Substitutions in a nanobody directed against a methyl-accepting chemotaxis protein

A helical tryptophan, followed directly by a phenylalanine, is the landmark of this site on the methyl-accepting chemotaxis protein of Caldanaerobacter subterraneus. The binder is a nanobody (VHH) of 116 residues. All structures here are models, and every gain, loss or neutral effect is estimated by computation rather than measured.

Target sequence: MKGTIVGTWIKTLRDLYGNDVVDESLKSVGWEPDRVITPLEDIDDDEVRRIFAKVSEKTGKNVNEIWREVGRQNIKTFSEWFPSYFAGRRLVNFLMMMDEVHLQLTKMIKGATPPRLIAKPVAKDAIEMEYVSKRKMYDYFLGLIEGSSKFFKEEISVEEVERGEKDGFSRLKVRIKFKNPVFEYKKNVWGLVPR

Starting nanobody sequence: QVQLVESGGGLVQPGGRLRLSCAASGFTTSPLMMQWYRQSPGTERELVAAILIPLNTADYGDSVKGRFTISRDNAKTTVYLEMNSLKPEDTATYYCSAIHEAKEYWGRGTQVTVSS

The two are predicted to dock like this:
């Protein structure tokens, strides 16, 4: 994983569980607590997994629940780092653009294999969104959706359509239903467009 | 209109020091990342240093690690490259780059020549 995203997760863990928990967890994988994570360095996925496992042990929380909470909180960090992706937008616009933004940011990082966050309209009040990655990070993905709903103050319901592994990729597809219609039919465009 | 303007290049002896500046203007919000690249004739452009603005953390190319330091002015969108212990191999055109809103921006470059 790239240091940019891992750095945000370590910061988020500190905000959620306190510095003492995180410092001890970092030590458990041989890191100095004051280690500066550089944005372009490659961090072993297993080291990240072990850090989260140690936070789970110290807090008594399930590791999947920790990832889900990290996902929720990361939306706040992203809103501070990328304010133009949030300012003046609706939740549906943000969710529909996440894949493109993520691809553009990771495209500039040599050797990155980004997850896909493919969203499409399926009704006036719904989208389908699919997480596709070599990493099985379903709860982080679900947390990002939940954090986005909270940030934009727009109620949604999320229904799992399917999950599984195919061709070495982990896949989770969800249907996201908005409280009110977010798309309308346009005579000049075939299909649904955001309101 | 976005502009990146490099300055501070020049001729310096081996073992010498230079400080490059990159003045950024026209951004409505801070860039995510600012970078220094370099290119010698007949070679590919290579990353020298990068700084992640929100976290103020930096990365360096292997050939310059320990000799070069990237930094920024917190009051401005100006980024610096402090170059120490310069070698003839550091001779190149140095380019400033910024990543903002999933777009990449480039300056025109400044020449650094290290020669006795």
């Amino acid at each position: 994983m790239k240091g940019t995203i891992v750095g945000t997760w370590i910061k988020t863990l500190r905000d959620l569980y306190g510095n003492d928990v995180v410092d001890e967890s970092l030590k458990s994988v041989g890191w100095e607590p004051d280690r500066v994570i550089t944005p372009l360095e490659d961090i072993d996925d297993d080291e990240v997994r072990r850090i989260f496992a140690k936070v789970s042990e110290k807090t008594g929380k399930n590791v999947n629940e920790i990832w889900r909470e990290v996902g929720r909180q990361n939306i706040k960090t992203f809103s501070e780092w990328f304010p133009s992706y949030f300012a003046g937008r609706r939740l549906v616009n943000f969710l529909m653009m996440m894949d493109e933004v993520h691809l553009q940011l990771t495209k500039m990082i040599k050797g990155a294999t980004p997850p896909r966050l493919i969203a499409k309209p399926v009704a006036k009040d719904a989208i389908e969104m699919e997480y596709v990655s070599k990493r099985k990070m379903y709860d982080y993905f679900l947390g990002l959706i939940e954090g986005s709903s909270k940030f934009f103050k727009e109620e949604i319901s999320v229904e799992e359509v399917e999950r599984g592994e195919k061709d070495g990729f982990s896949r989770l597809k969800v249907r996201i239903k908005f409280k009110n219609p977010v798309f309308e039919y346009k005579k000049n465009v075939w299909g649904l467009v955001p309101r | 209109q976005v502009q990146l303007v490099e300055s501070g290049g020049g001729l310096v002896q081996p073992g010498g020091r230079l400080r490059l500046s990159c003045a950024a203007s026209g951004f409505t919000t801070s860039p995510l990342m600012m970078q220094w690249y370099r290119q010698s004739p007949g070679t590919e452009r290579e990353l020298v240093a990068a700084i992640l603005i929100p976290l103020n953390t930096a990365d360096y190319g292997d050939s310059v690690k320990g000799r070069f330091t990237i930094s920024r002015d917190n009051a401005k969108t100006t980024v610096y490259l402090e170059m120490n212990s310069l070698k003839p191999e550091d001779t190149a055109t140095y380019y400033c780059s910024a990543i903002h809103e999933a777009k990449e921006y480039w300056g025109r470059g400044t020449q650094v020549t290290v020669s006795s």

Residues are numbered sequentially along each chain, without an antibody numbering scheme. In the starting model, binder L32 in CDR1 and P54 and L55 in CDR2 surround the tryptophan, target W81, and L32 also reaches target F82. Binder M33, L52, T57 and D59 line the target loop running from V36 to E41. From CDR3, I99 rests against target M108 and E101 forms a hydrogen bond with target S84. All substitutions are in the binder. Each mutant is made from and compared with the parent, the best design so far, which is initially the starting sequence.

As a result of P54N in CDR2, affinity toward the target is predicted to fall. The parent's proline lies against target W81, whereas the asparagine mutant cannot be placed on the target with confidence. Proline offers a nonpolar ring to the indole and restrains its own loop, and a flexible, polar residue may fail on either count. P54 is retained.

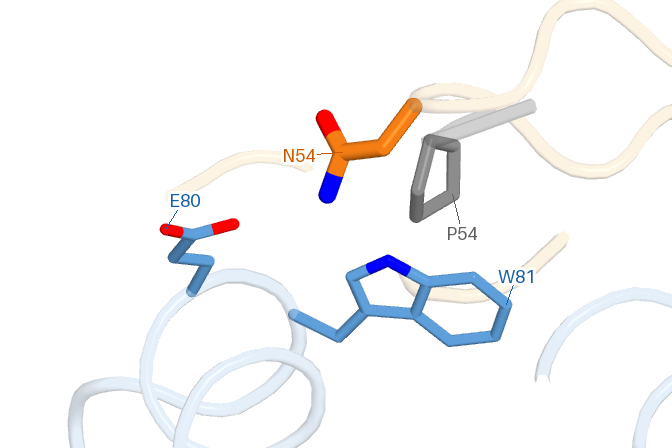
P54N laid onto the parent's pose near target E80 and W81, with the old side chain in gray, the new one in orange and target residues in blue. In every panel, a dashed line is a polar contact in that particular model; the discussion ignores those that don't recur across predictions.

For I99D with E101I, both in CDR3, the predicted outcome is a loss of affinity. The first substitution puts a charge where isoleucine meets the nonpolar side chain of target M108, and the second removes the hydrogen-bonding partner of target S84. No reliable pose emerges. Either mismatch could be responsible, and the parent is kept.

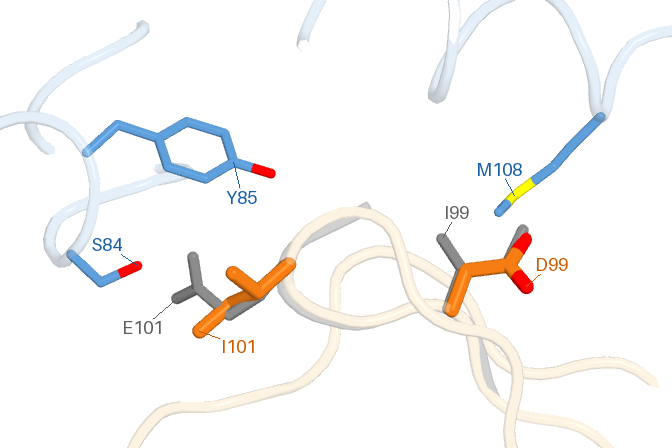
E101I and I99D laid onto the parent's pose, with target S84, Y85 and M108.

The L32M mutant probably binds less strongly. Leucine at this CDR1 position touches both target W81 and F82, but with methionine the model settles on no dependable arrangement. The longer, more flexible side chain may fit the aromatic pair less snugly in this background, although no new contacts are available to confirm that. The substitution is not carried forward.

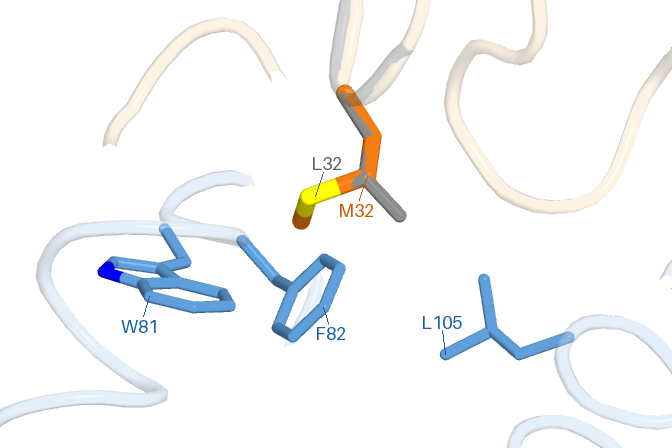
L32M laid onto the parent's pose, with target W81, F82 and L105.

In the mutant combining L52Y and D59F in CDR2, predicted recognition of the target is poorer than in the parent. L52 normally contacts target T4 and P39, while D59 lies along T38, P39 and L40 and forms hydrogen bonds to T38 and the backbone of L40. The mutant's binding mode is uncertain. Phenylalanine cannot make those hydrogen bonds, which is a plausible cause, but the tyrosine may also contribute. Neither is adopted.

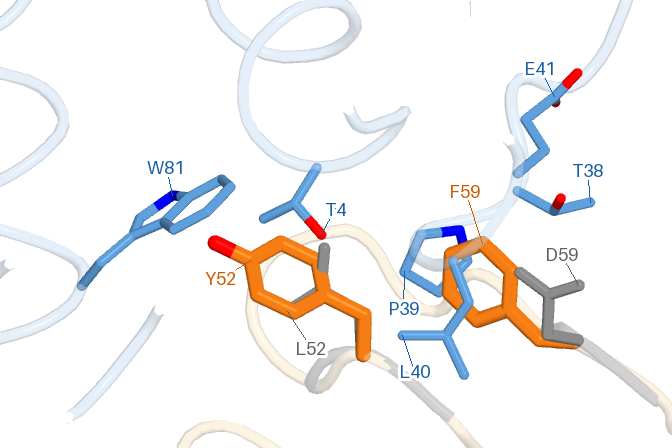
D59F and L52Y laid onto the parent's pose, with target T4, T38, P39, L40, E41 and W81.

Once L52F is in the sequence, affinity is expected to be higher. Phenylalanine preserves the leucine's contacts with target T4 and P39 and extends to W81, and nearby binder L55 gains a contact with target G7. The larger ring appears to fill the space between the target's first helix, its loop and the tryptophan without introducing a polar group. This mutant becomes the parent.

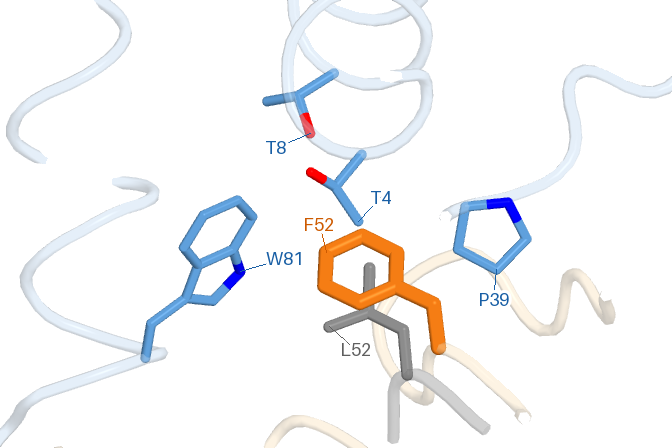
L52F with target T4, T8, P39 and W81.

For L32I in CDR1 together with A58S in CDR2, the computed verdict is no appreciable difference. Isoleucine meets target W81 and F82 just as leucine does, and position 58 only grazes target T38 and P39 as either alanine or serine. An isomeric swap and a small change at the margin seem to leave the interface much as it was. The parent stands.

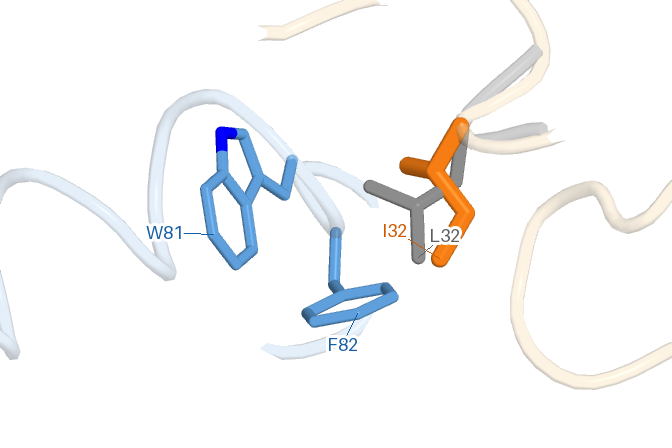
L32I with target W81 and F82.

With S30D in CDR1, predicted affinity is essentially neither gained nor lost. Neither serine nor aspartate makes a lasting contact with the target, so the added charge presumably faces solvent. A contact appears elsewhere, between binder A102 and target Y85, but brings no evident benefit. S30 is retained.

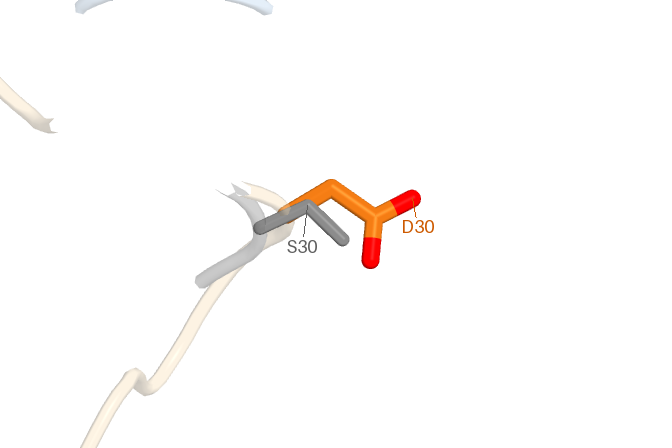
S30D, with no target residue near enough to be drawn.

For L32M in CDR1 combined with E104R in CDR3, the prediction is a gain of affinity. Methionine gives up target W81, keeps F82 and reaches L105. Arginine lies against target M108, as the glutamate did, and adds a hydrogen bond to its backbone, for which a guanidinium donor is well suited. Elsewhere, binder P54 picks up target F82, L55 engages W81, and the backbone of A102 forms a hydrogen bond with Y85, while binder E101 loses a contact with F82.

L32M was unfavorable on its own in the starting sequence, so its effect may depend on F52 or R104, or the arginine may outweigh it. The gain cannot be assigned to either substitution, and both enter the new parent.

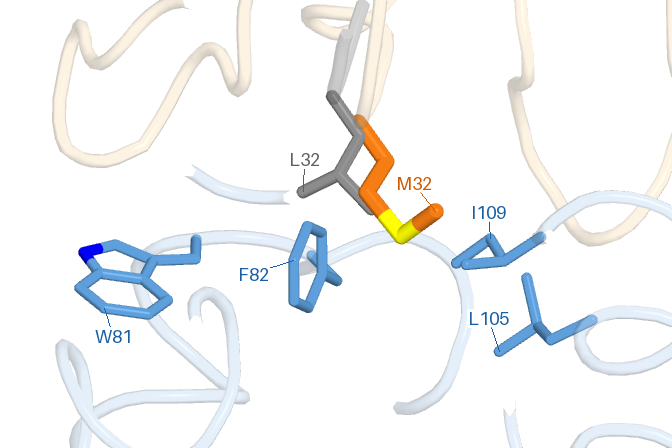
L32M with target W81, F82, L105 and I109.

The F52L mutant, a reversion in CDR2, probably binds far less strongly. In this parent the phenylalanine sits against target T4 and P39, and restoring leucine leaves no trustworthy pose. Leucine reached those same residues in the starting design, so the contacts alone do not explain the size of the drop. Both mutants that pair M32 with L52 fare poorly, suggesting that the larger ring matters especially when residue 32 has withdrawn from target W81. F52 stays.

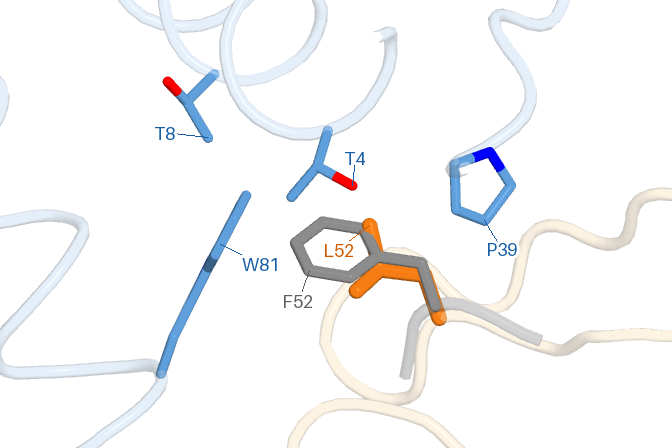
F52L with target T4, T8, P39 and W81.

In the R104K mutant, modelled recognition of the target is about equal to that of the parent. Lysine holds neither the arginine's side-chain contact with target M108 nor its hydrogen bond to that backbone. These interactions therefore seem dispensable. If this CDR3 position contributed to the earlier gain, replacing a negative charge with a positive one may have mattered more. The parent keeps R104.

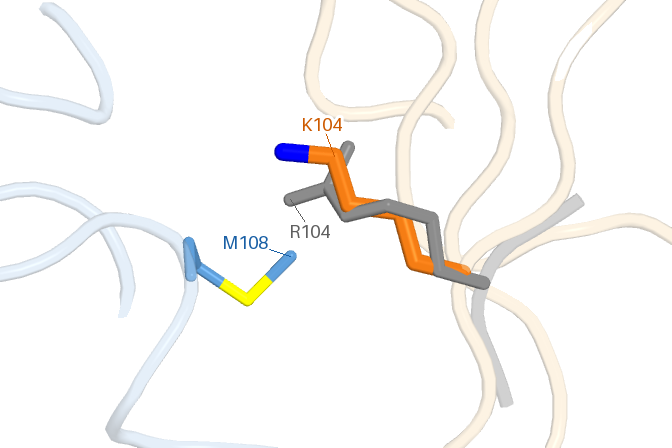
R104K with target M108.

Once E101N and K103R are in CDR3, affinity is predicted to be higher. Asparagine maintains the hydrogen bond to target S84 with a shorter, neutral side chain, giving up the glutamate's additional packing against that serine. Residue 103 only brushes target M108 before and after. The contacts do not account for the improvement; one possibility is that an amide is cheaper to desolvate than a carboxylate. The substitutions are not separated, and both pass into the new parent.

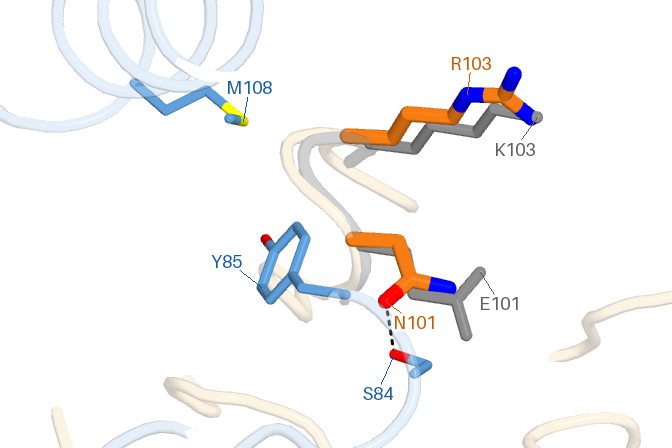
E101N and K103R with target S84, Y85 and M108.

For L55I in CDR2 with A102Y in CDR3, the computed verdict is much worse. L55 lies between target G7 and W81, while A102 touches target V101 and bonds to Y85 through its backbone. The mutant has no well-defined position on the target. A tyrosine may be too bulky for the space the alanine occupies, and branching closer to the backbone may spoil the fit at 55. Both are discarded.

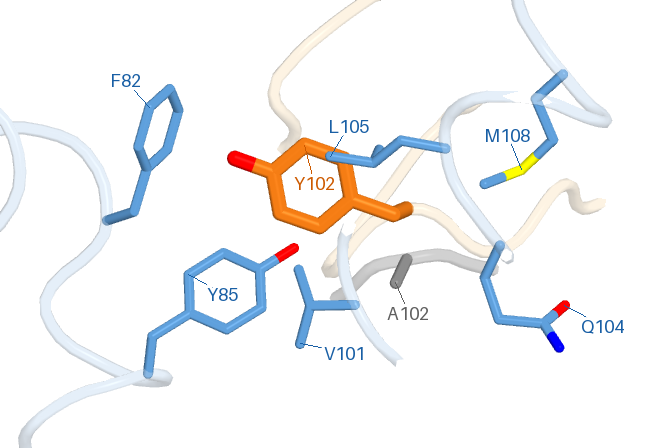
A102Y laid onto the parent's pose, with target F82, Y85, V101, Q104, L105 and M108.

As a result of A58P and D59K in CDR2, much of the predicted affinity is lost. A58 is peripheral, but D59 in this parent forms hydrogen bonds with target T38 and the backbone of L40 and E41. The mutant cannot be positioned reliably. Lysine is unable to accept hydrogen bonds from backbone amides as a carboxylate does, and proline could also distort the strand that presents residue 59. The parent is unchanged.

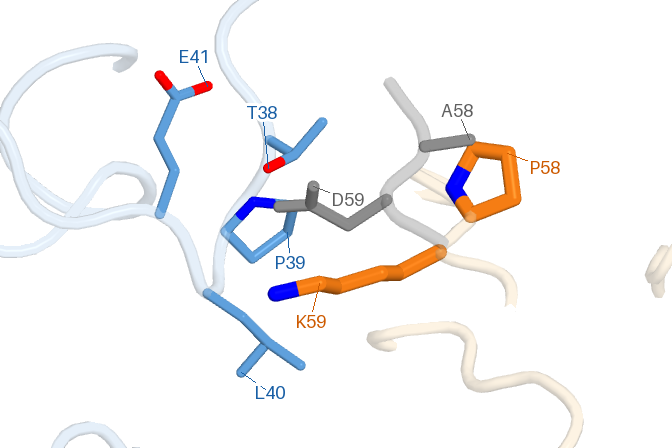
D59K and A58P with target T38, P39, L40 and E41.

For F52M in CDR2 with N101L in CDR3, the predicted outcome is a large loss of affinity. F52 here spans target T4, P39 and W81, and N101 bonds to target S84; the mutant yields no credible complex. Methionine lacks the broad, rigid face of the ring, and leucine has no polar group for the serine. Both explanations agree with earlier mutants, though their shares are unknown. Neither substitution is kept.

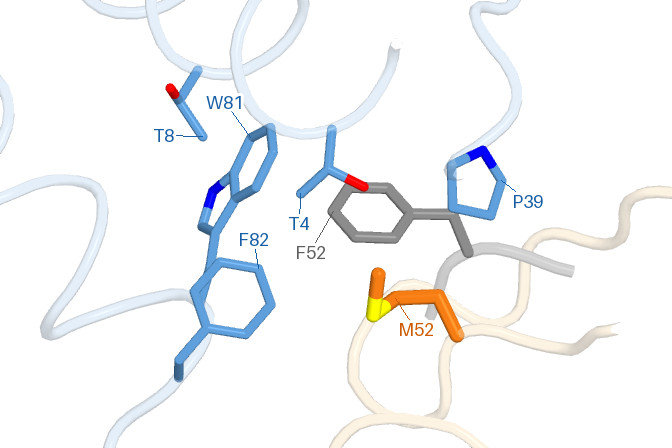
F52M with target T4, T8, P39, W81 and F82.

The mutant carrying M32V in CDR1 and A102S in CDR3 probably binds far less strongly. Valine retains target F82 but falls short of L105. Serine keeps the backbone hydrogen bond to target Y85 and adds another to that residue, while trading a contact with V101 for one with Q104. Binder D59 also loses its bond to the backbone of target E41. The added hydrogen bond evidently does not compensate, perhaps because nonpolar packing is given up at both substituted positions. The parent is retained.

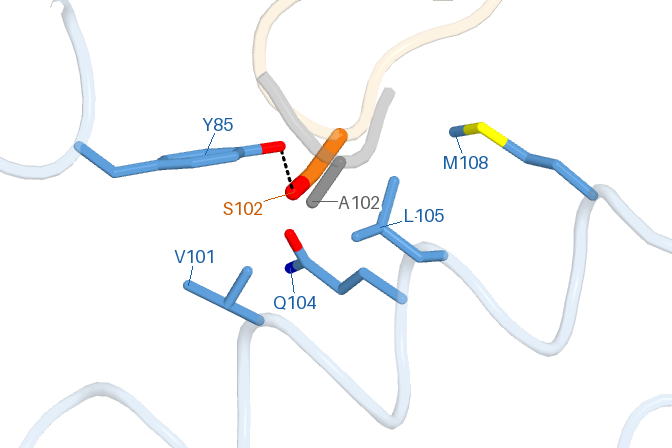
A102S with target Y85, V101, Q104, L105 and M108.

The best design overall carries L32M, L52F, E101N, K103R and E104R. It is predicted to bind far better than the starting nanobody, and its interface is modelled with confidence.

Final nanobody sequence: QVQLVESGGGLVQPGGRLRLSCAASGFTTSPMMMQWYRQSPGTERELVAAIFIPLNTADYGDSVKGRFTISRDNAKTTVYLEMNSLKPEDTATYYCSAIHNARRYWGRGTQVTVSS

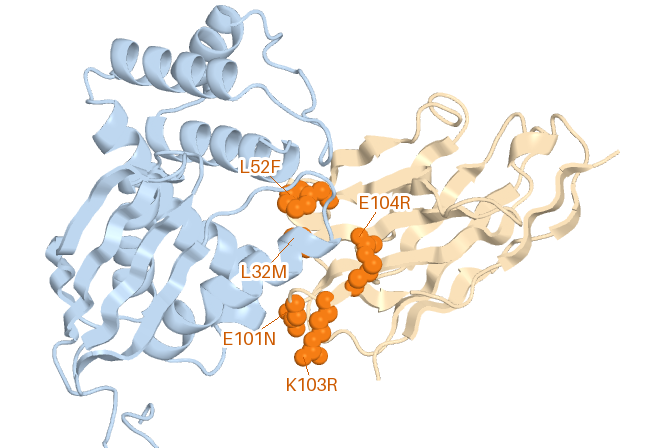
The whole final complex, with the target in pale blue, the binder in pale orange and the side chains that differ from the start as orange spheres.

Against this target, the predictions favor nonpolar coverage of W81 and F82, flanked by well-matched hydrogen bonds. The clearest preference is for phenylalanine at binder position 52, between target T4, P39 and W81. Proline at 54 and leucine at 55 complete the cover of the tryptophan. Position 32 suits a sizeable hydrophobic residue, with methionine reaching target L105 but succeeding only in the presence of F52 and R104. At the flanks, the favored designs keep aspartate at 59 for target T38 and the adjoining backbone, a polar residue such as asparagine at 101 for target S84, isoleucine at 99 for target M108, and alanine at 102 beside target Y85 and V101. Arginine and lysine serve about equally at 104, and positions 30 and 58 tolerate the small polar changes tried.

The predictions argue against leucine at 52 or asparagine at 54. On the less certain evidence of paired substitutions, they also disfavor replacing D59, placing a charge at 99, making 101 hydrophobic, shortening 32 to valine, or putting a larger or polar side chain at 102.